# Antibody variants against an AsnC/Lrp ligand binding domain

The target was Transcription regulator AsnC/Lrp ligand binding domain-containing protein, from the TACK group.

Target sequence: MKAFVEIKIEAGANIERIIQLLRSTEGVKEAFAVTGHTDIIASVEASDLKGIADVVTQKIHAIKGIDNTETMVCVED

Starting Fv, with heavy chain (HC) and light chain (LC) each numbered sequentially: VH: QVQLQQSGAELMKPGASVKISCKATGYTFTDHKMAWVKQRPGHGLEWIGEIDTDSGDTNYNEKFKGKATFTADTSSNTAYMQLSSLTSEDSAVYYCARGASRNLAMDYWGQGTTLTVSS VL: DIQMTQTTSSLSASLGDRVTISCRASQDIPSALNWYQQKPDGTVKLLIYYAKKLASGVPSRFSGSGSGTDYSLTISNLEQEDIATYFCQQQTADIDTFGGGTKLEIK

Predicted starting complex, target first:
Amino acid sequence: MKAFVEIKIEAGANIERIIQLLRSTEGVKEAFAVTGHTDIIASVEASDLKGIADVVTQKIHAIKGIDNTETMVCVED
Amino acid sequence: QVQLQQSGAELMKPGASVKISCKATGYTFTDHKMAWVKQRPGHGLEWIGEIDTDSGDTNYNEKFKGKATFTADTSSNTAYMQLSSLTSEDSAVYYCARGASRNLAMDYWGQGTTLTVSS
Amino acid sequence: DIQMTQTTSSLSASLGDRVTISCRASQDIPSALNWYQQKPDGTVKLLIYYAKKLASGVPSRFSGSGSGTDYSLTISNLEQEDIATYFCQQQTADIDTFGGGTKLEIK
């Protein structure tokens, strides 16, 4: 199961270290700084919806400097 | 083979400055950050900070701002750390260590440089 | 700032033993926790990254576990070459922090 997570970071946060922490997080496959309405797009994979939610709520949100997230679960892989 | 070769031991007086070098071989120098670590007996390991060897951007531990200054020379594949206004508290072994590209771990370390600051 | 505590500063064990080294964070941390081995000659190697992933070339008798505030490095079937000091490290968005180290001796 795959999801994309839009991540907004706090003002003044170190985006390069946040991206490296995201890329090192179990369940996170990719993370990129982007232009537009959000700061980072990450891809997350897990076995089920609970696994996706656990990565987002317990691992991604534990990273200092993350303001909020929006998770978009893929309808088809 | 990845190798980080540091400059030799230093004996310095209080108030002096010292510059420690870390020459990288066996990989593309600008693809990896370089970190610096202090080790004193009884105090374990302390992360001093890191430099992006491509951009020259630095990130320092607050404890070492004003004490340590990092530079990198991409023509010689050498990272440098300068320590200023030396005191006895700066007596330690100092390591450079390469940051891995996919995570923040320090995957290869230099041999260490012993700094002794005495009157 | 996060402090990493290794309450056991020194540990003795016999060849073939299973040894567990503990590391505690002062607050919950993401799984960006690493383990390093420092040999008596000062040589440092990465053993474990991301709390439980083996670094390249590290024997499978090394394993990492834990989450939240409590993390462990386990060495099964202890060998003479495992005489070293073991450090945990937490990586954060701002800084990196090391534990105080645990010296492992073979009796």
């Amino acid at each position: 199961m795959k999801a994309f997570v839009e991540i907004k970071i706090e003002a003044g946060a170190n985006i390069e270290r946040i991206i490296q922490l995201l890329r090192s997080t179990e369940g996170v496959k990719e993370a990129f700084a982007v232009t537009g309405h959000t700061d980072i797009i990450a891809s997350v994979e897990a076995s089920d919806l609970k696994g996706i939610a656990d990565v987002v709520t317990q691992k991604i949100h534990a990273i200092k400097g993350i303001d909020n997230t929006e998770t978009m679960v893929c309808v088809e892989d | 083979q990845v190798q980080l070769q540091q400059s030799g031991a230093e004996l310095m007086k209080p108030g002096a400055s010292v510059k420690i070098s870390c020459k990288a071989t066996g990989y593309t120098f600008t693809d990896h950050k370089m970190a610096w670590v202090k080790q004193r007996p009884g105090h374990g390991l302390e992360w001093i900070g890191e430099i992006d060897t491509d951009s020259g951007d630095t990130n320092y531990n607050e404890k070492f701002k004003g004490k340590a200054t990092f530079t990198a020379d991409t023509s010689s594949n050498t990272a440098y750390m300068q320590l200023s206004s030396l005191t006895s508290e700066d007596s330690a072994v100092y390591y450079c260590a390469r940051g891995a590209s996919r995570n923040l771990a320090m995957d290869y370390w230099g041999q260490g440089t012993t700094l002794t600051v005495s009157s | 700032d996060i402090q990493m505590t290794q309450t056991t500063s020194s540990l003795s064990a016999s060849l073939g033993d299973r040894v567990t080294i503990s590391c505690r964070a002062s607050q919950d941390i993401p799984s960006a926790l690493n383990w390093y081995q420092q040999k008596p000659d000062g040589t440092v190697k990465l053993l474990i990254y991301y709390a439980k992933k083996l670094a390249s070339g590290v024997p499978s008798r090394f394993s990492g576990s834990g989450s939240g505030t409590d993390y462990s490095l386990t060495i099964s079937n202890l060998e003479q070459e495992d005489i070293a000091t073991y450090f945990c490290q937490q990586q954060t968005a701002d800084i990196d922090t090391f534990g105080g180290g645990t010296k492992l001796e073979i009796k």

All structures and binding effects here were computed, and none was measured experimentally.

## Contacts along the target's helices

The first variant put tyrosine in place of HC Asp52 in CDR2 and phenylalanine in place of LC Ala32 in CDR1. The aspartate had no lasting target contact, and the alanine only grazed target Leu21. The prediction marked this variant as strongly affinity-enhancing, and it became the best design so far.

HC Tyr52 lay against target Glu16, while LC Phe32 reached target Leu21 and Ile63. Around target Arg17, HC Glu50 added packing and LC Ile95 a backbone hydrogen bond, although HC Lys33 now brought a like charge close by. HC Arg102 lost its backbone bond to target Ser24. Covering a hydrophobic patch and removing an acid near Glu16 could both have helped.

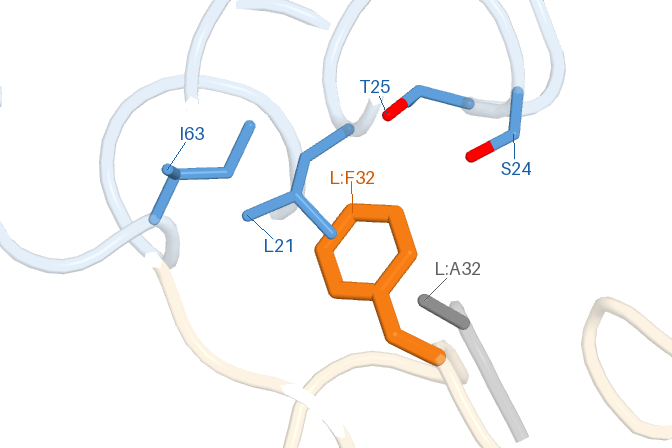
Phenylalanine in place of LC Ala32 near target Leu21 and Ile63, with the old side chain gray, the new one orange and target residues blue. Here and below, any dashes link polar atoms that lie close in one sampled model; the discussion ignores those that don't recur across predictions.

The next variant had aspartate in place of HC Asn103 and histidine in place of LC Asp96, both in CDR3 loops. The asparagine's backbone had hydrogen-bonded to target Gln20, and Asp96 had formed a salt bridge with target Arg17. Computationally, this binder compared very unfavorably with the best design so far. It could not be placed reliably, so its contacts were unknown. Taking an acidic partner from Arg17 was a plausible cause, though the added HC charge may also have mattered.

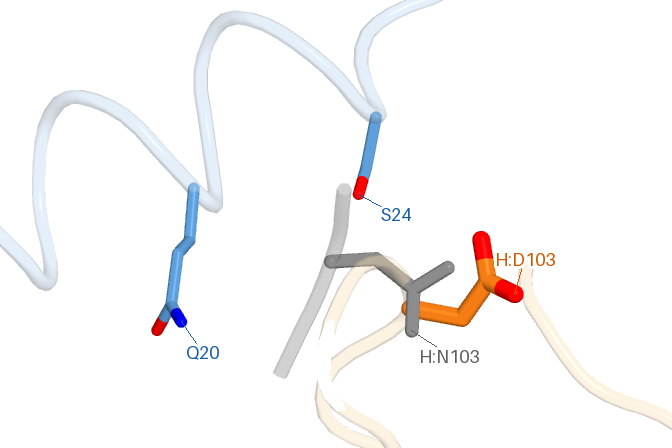
Aspartate in place of HC Asn103, with target Gln20 and Ser24.

Arginine in place of LC Tyr50 in CDR2 was paired with glycine in place of LC Ala93 in CDR3. The tyrosine had covered target Ser24, Thr25 and Glu26 and hydrogen-bonded to the Glu26 backbone. The alanine had touched target Ile18 and bonded to target Arg17 through its backbone. The computed binding call was a large loss.

LC Arg50 made only a hydrogen bond to the target's Ser24 backbone. LC Gly93 kept the Arg17 bond but no longer reached Ile18, and the backbone bonds from LC Thr92 and Ile95 to Arg17 disappeared. Losing the ring's broad contact and making CDR3 more flexible probably both carried a cost.

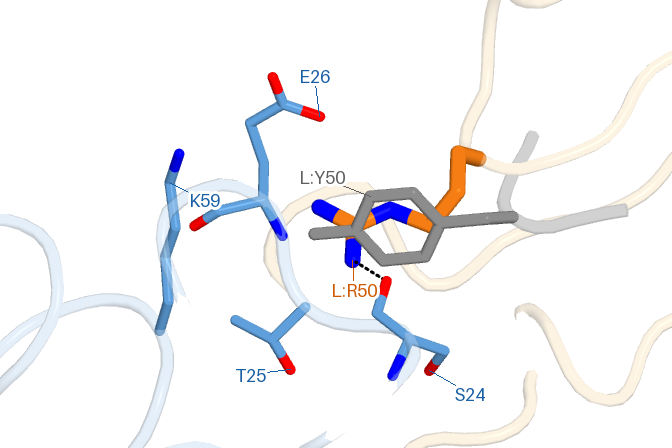
Arginine in place of LC Tyr50, with target Ser24, Thr25 and Glu26.

## The CDR3 loops and their neighbors

Methionine in place of HC Leu104 came with asparagine in place of LC Asp94. The leucine had nestled against target Arg17, Gln20 and Leu21, and the aspartate had packed and formed a salt bridge with target Lys64. In silico, the pair lowered affinity. HC Met104 touched the same residues as leucine, whereas LC Asn94 left Lys64 and merely brushed Arg17. The missing charge pair was the more visible explanation, but methionine was never tested alone.

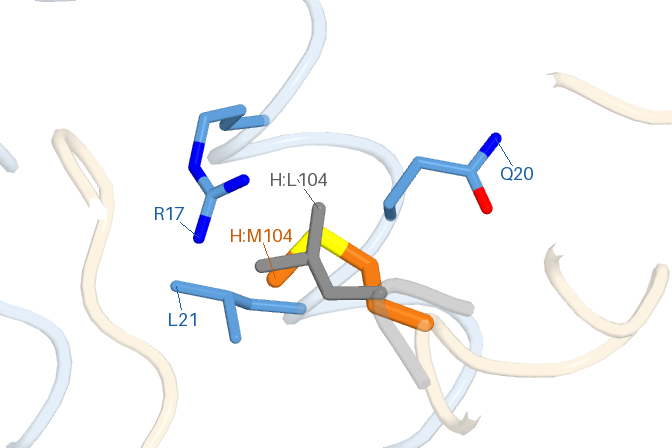
Methionine in place of HC Leu104, with target Arg17, Gln20 and Leu21.

Another variant placed tyrosines in place of LC Ala93 and Ile95. Both original residues had bonded to target Arg17 through their backbones, and the alanine had also met target Ile18. Honestly, the modelled mutant looked like a step backward.

Both backbone bonds survived, and LC Tyr93 spread across target Ala13, Ile18 and Lys64. LC Lys53 gained a salt bridge with target Glu26, and HC Arg102 a backbone bond with target Ser24. However, LC Asp94 lost its salt bridge to Lys64. This second setback involving that bridge suggested that extra contact elsewhere did not readily replace it.

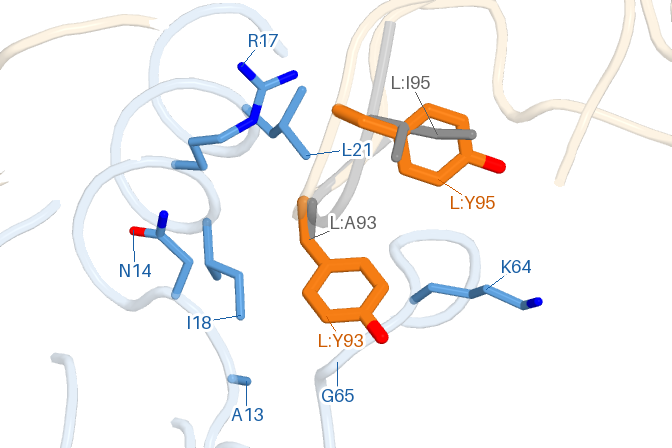
Tyrosines in place of LC Ala93 and Ile95, with target residues including Ala13, Arg17, Ile18 and Lys64.

Three changes then came together: arginine in place of HC Tyr52, glutamate in place of LC Phe32 and valine in place of LC Thr92. The old residues had contacted target Glu16, the target's Leu21 and Ile63 patch, and target Arg17 through a backbone bond, respectively. The variant was predicted to be strongly affinity-lowering, and no trustworthy binding arrangement emerged. A carboxylate facing leucine and isoleucine would be costly to bury, which made LC Glu32 a reasonable but unproven suspect.

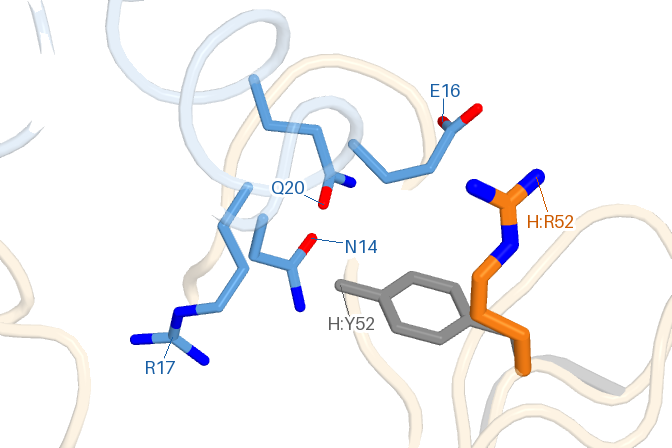
Arginine in place of HC Tyr52 near target Glu16 and Arg17, with the variant laid onto the earlier design's pose.

## Around target Glu16, Gln20 and Ser24

Arginine in place of HC Lys33 in CDR1 accompanied leucine in place of HC Tyr52. The lysine had sat near the like charge of target Arg17, and the tyrosine had rested on target Glu16. Computationally, this binder compared favorably with the best design so far, and both changes were carried forward. HC Arg33 still faced Arg17 and HC Leu52 still met Glu16, so the contacts did not explain the gain.

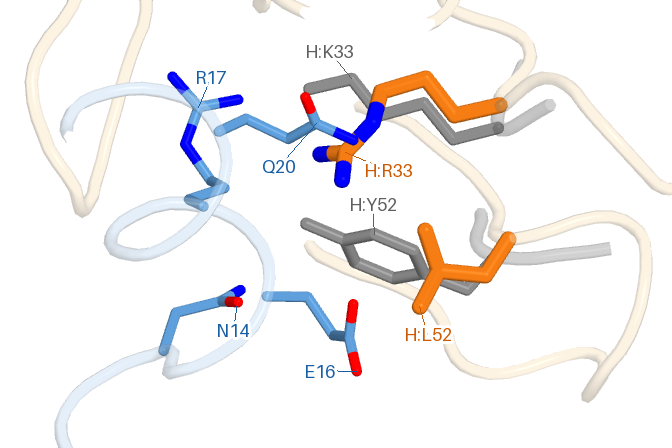
Arginine in place of HC Lys33 and leucine in place of HC Tyr52, with target Glu16, Arg17 and Gln20.

The following variant restored tyrosine in place of HC Leu52, which had touched target Glu16, and added serine in place of HC Asp57, which had no stable contact. The predicted binding call was a loss. Tyr52 again lay on Glu16, Ser57 just reached it, and HC Asn59 gained a hydrogen bond to target Asn14. Together with the preceding variant, this hinted that leucine fitted position 52 better than tyrosine, although each comparison included a second change.

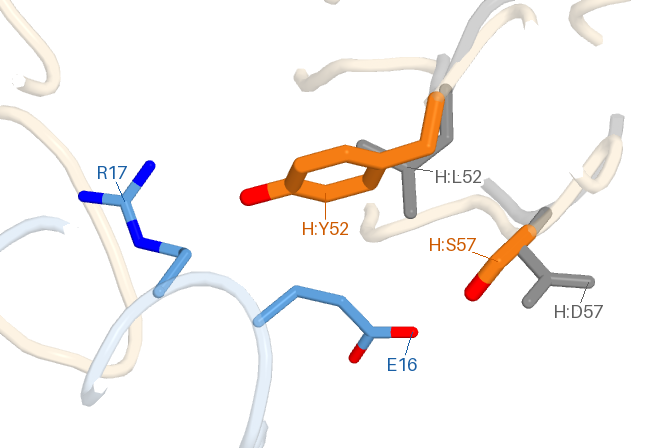
Tyrosine in place of HC Leu52 and serine in place of HC Asp57, with target Glu16 and Arg17.

Leucine in place of LC Tyr50 was combined with phenylalanine in place of LC Ile95. The tyrosine had spanned target Ser24 to Glu26 and bonded to the Glu26 backbone, while the isoleucine's backbone had bonded to target Arg17. In silico, affinity fell. LC Phe95 preserved that bond, but LC Leu50 reached only Ser24. As with arginine at this position, the lost coverage of Thr25 and Glu26 was a likely contributor.

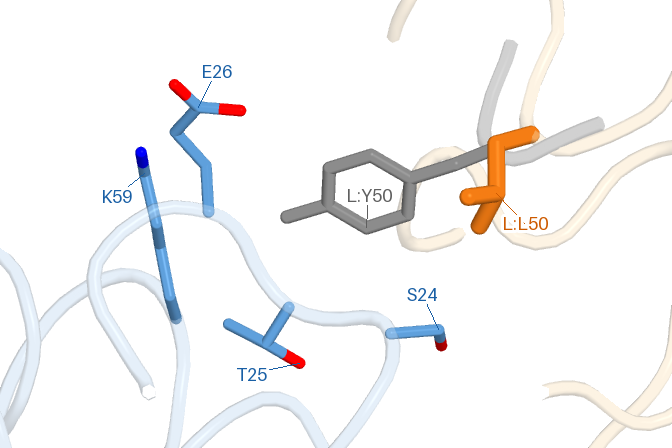
Leucine in place of LC Tyr50, with target Ser24, Thr25 and Glu26.

The next set was phenylalanine in place of HC Arg33, serine in place of HC Asn103 and glutamate in place of LC Ile95. Arg33 had been close to target Arg17, while the backbones of Asn103 and Ile95 had bonded to target Gln20 and Arg17, respectively. In the model, this mutant looked like an improvement, and it became the best design so far.

HC Phe33 made no persistent contact, and HC Ser103 and LC Glu95 retained the backbone bonds. The backbones of HC Ala100 and Ser101 now also engaged Gln20, and HC Arg102 leaned on target Arg23. Relief of repulsion near Arg17 and a better-seated HC CDR3 were plausible reasons. Glu95 made the area more negative but showed no salt bridge, and no single change could be credited.

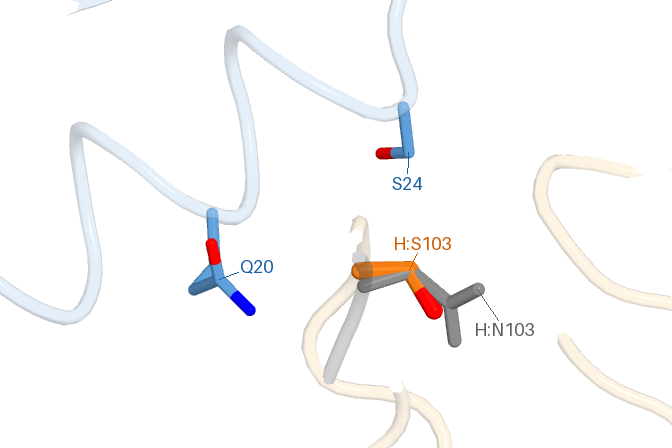
Serine in place of HC Asn103, with target Gln20 and Ser24.

## LC CDR1 and the target's Ala62

One variant introduced phenylalanine in place of HC Ser101, isoleucine in place of LC Pro30 and lysine in place of LC Tyr50. The serine's backbone had bonded to target Gln20, the proline had touched target Ala62, and the tyrosine had covered target Ser24 to Glu26. The prediction classed it as strongly affinity-lowering. Its position on the target was too uncertain to read contacts from, although the result agreed with the other replacements of Tyr50.

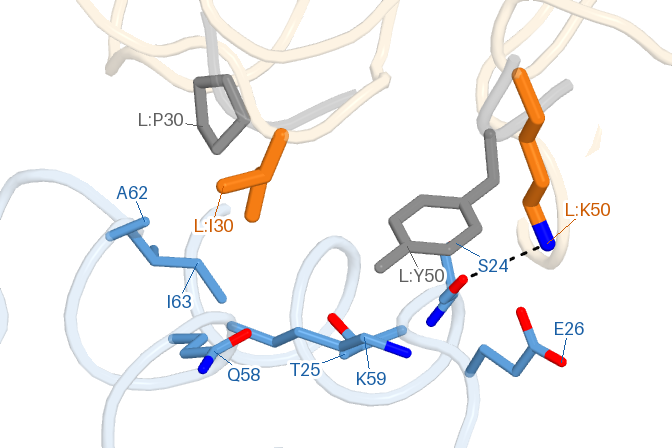
Lysine in place of LC Tyr50 and isoleucine in place of LC Pro30, with target Ser24 to Glu26, Ala62 and Ile63.

Isoleucine in place of LC Pro30 was also tried with tyrosine in place of LC Asp96, changing the contact with target Ala62 and a salt-bridge partner of target Arg17. Computationally, this binder fared far worse than the best design so far. LC Ile30 reached both Ala62 and target Ile63, while LC Tyr96 lay against Arg17 without a charge to pair with it. As with histidine at 96, losing the acid probably hurt, though proline's rigidity may have counted too.

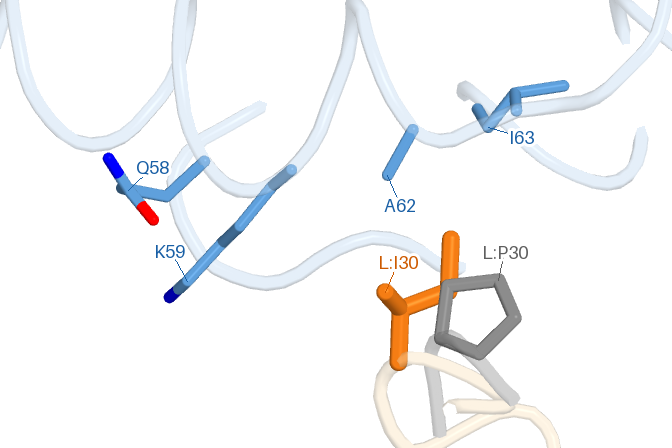
Isoleucine in place of LC Pro30, with target Lys59, Ala62 and Ile63.

Asparagine in place of HC Glu50 came with leucine in place of LC Pro30 and tryptophan in place of LC Phe32. The glutamate had packed and paired with target Arg17, the proline had met target Ala62, and the phenylalanine had covered target Leu21 and Ile63. The computed call was a large loss.

HC Asn50 only skimmed Arg17 and target Gln20. LC Leu30 kept Ala62, but LC Trp32 held Ile63 without Leu21. The bonds from HC Ala100 and Ser101 to Gln20 also vanished. Both the broken salt bridge and a poorer fit of the larger ring could have contributed.

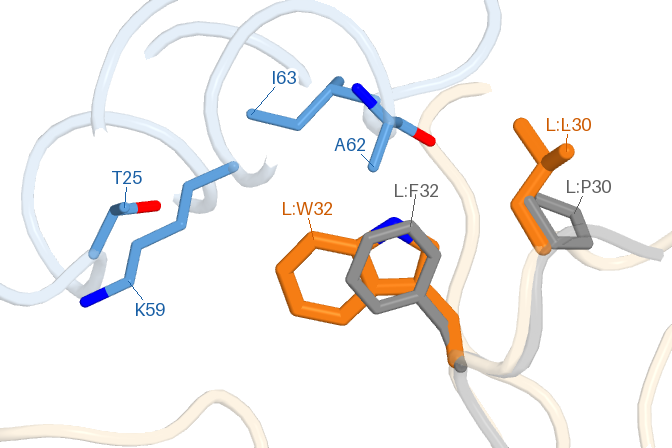
Tryptophan in place of LC Phe32 and leucine in place of LC Pro30 near target Ala62 and Ile63, with the old binder laid onto the new pose.

## HC CDR3 and the target's Gln20

Asparagine in place of HC Leu104 was paired with tyrosine in place of LC Thr92. The leucine had contacted target Arg17, Gln20 and Leu21, and the threonine's backbone had bonded to Arg17. In silico, affinity dropped sharply.

HC Asn104 retained only Gln20. LC Tyr92 gave up the Arg17 bond, instead touching Leu21 and hydrogen-bonding to the backbones of target Ala62 and Lys64. HC Glu50 stopped packing against Arg17, and HC Ala100 and Ser101 lost Gln20. A polar residue at 104 and a bulky one at 92 apparently unsettled the center of the interface.

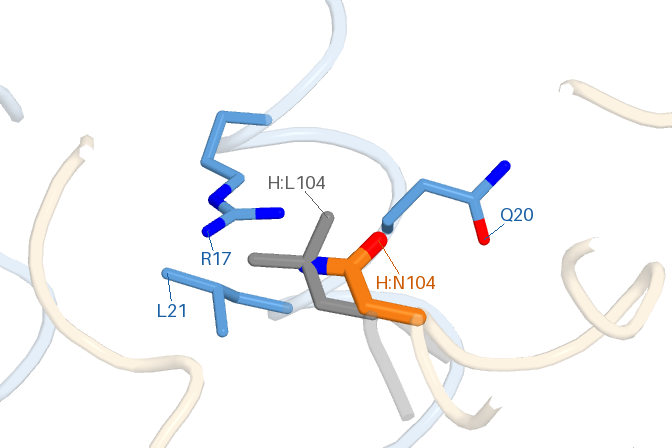
Asparagine in place of HC Leu104, with target Arg17, Gln20 and Leu21.

Lysine in place of HC Leu52 was tested with valine in place of HC Ser103. The leucine had rested on target Glu16, and the serine's backbone had bonded to target Gln20. The modelled mutant looked like a big step backward.

HC Lys52 kept the packing and added a salt bridge with Glu16. HC Val103 touched target Ser24 but lost Gln20, as did HC Ser101, and HC Arg102 lost its backbone bond with Ser24. The branched valine may have distorted the loop, or the lysine may have been unwelcome so near target Arg17.

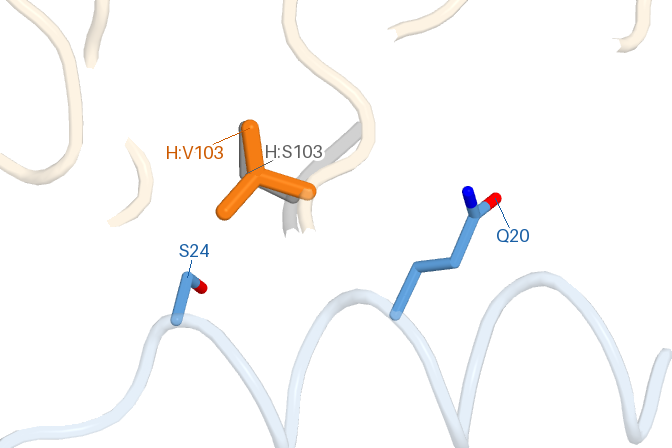
Valine in place of HC Ser103, with target Gln20 and Ser24.

## The interface as a whole

The best design overall carried HC Phe33, Leu52 and Ser103 with LC Phe32 and Glu95. It had a confidently modelled interface and was predicted to bind far better than the starting Fv.

Its sequence: VH: QVQLQQSGAELMKPGASVKISCKATGYTFTDHFMAWVKQRPGHGLEWIGEILTDSGDTNYNEKFKGKATFTADTSSNTAYMQLSSLTSEDSAVYYCARGASRSLAMDYWGQGTTLTVSS VL: DIQMTQTTSSLSASLGDRVTISCRASQDIPSFLNWYQQKPDGTVKLLIYYAKKLASGVPSRFSGSGSGTDYSLTISNLEQEDIATYFCQQQTADEDTFGGGTKLEIK

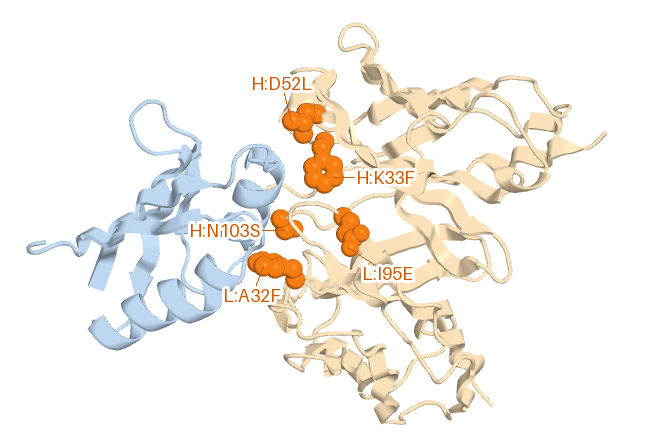
The whole final complex, with the target pale blue, the binder pale orange and side chains that differ from the start as orange spheres.

The predictions favored acids at HC 50 and LC 96 for target Arg17, and at LC 94 for target Lys64. They favored hydrophobic cover of target Leu21 by HC Leu104 and LC Phe32, the latter also reaching Ile63. LC Tyr50 suited the target's Ser24 to Glu26 stretch, HC Leu52 suited Glu16, and LC Pro30 was best left beside Ala62.

Backbone hydrogen bonds also carried the interface, from LC CDR3 to target Arg17 and from HC CDR3 to target Gln20. The favored design kept small side chains at LC 92 and 93 and HC 101 and 103, with an uncharged residue at HC 33. Since changes always came in groups, these preferences remained inferences. The predictions argued against neutralizing the paired acids, putting polar groups over Leu21, and adding bulk or a new salt bridge at the expense of existing bonds.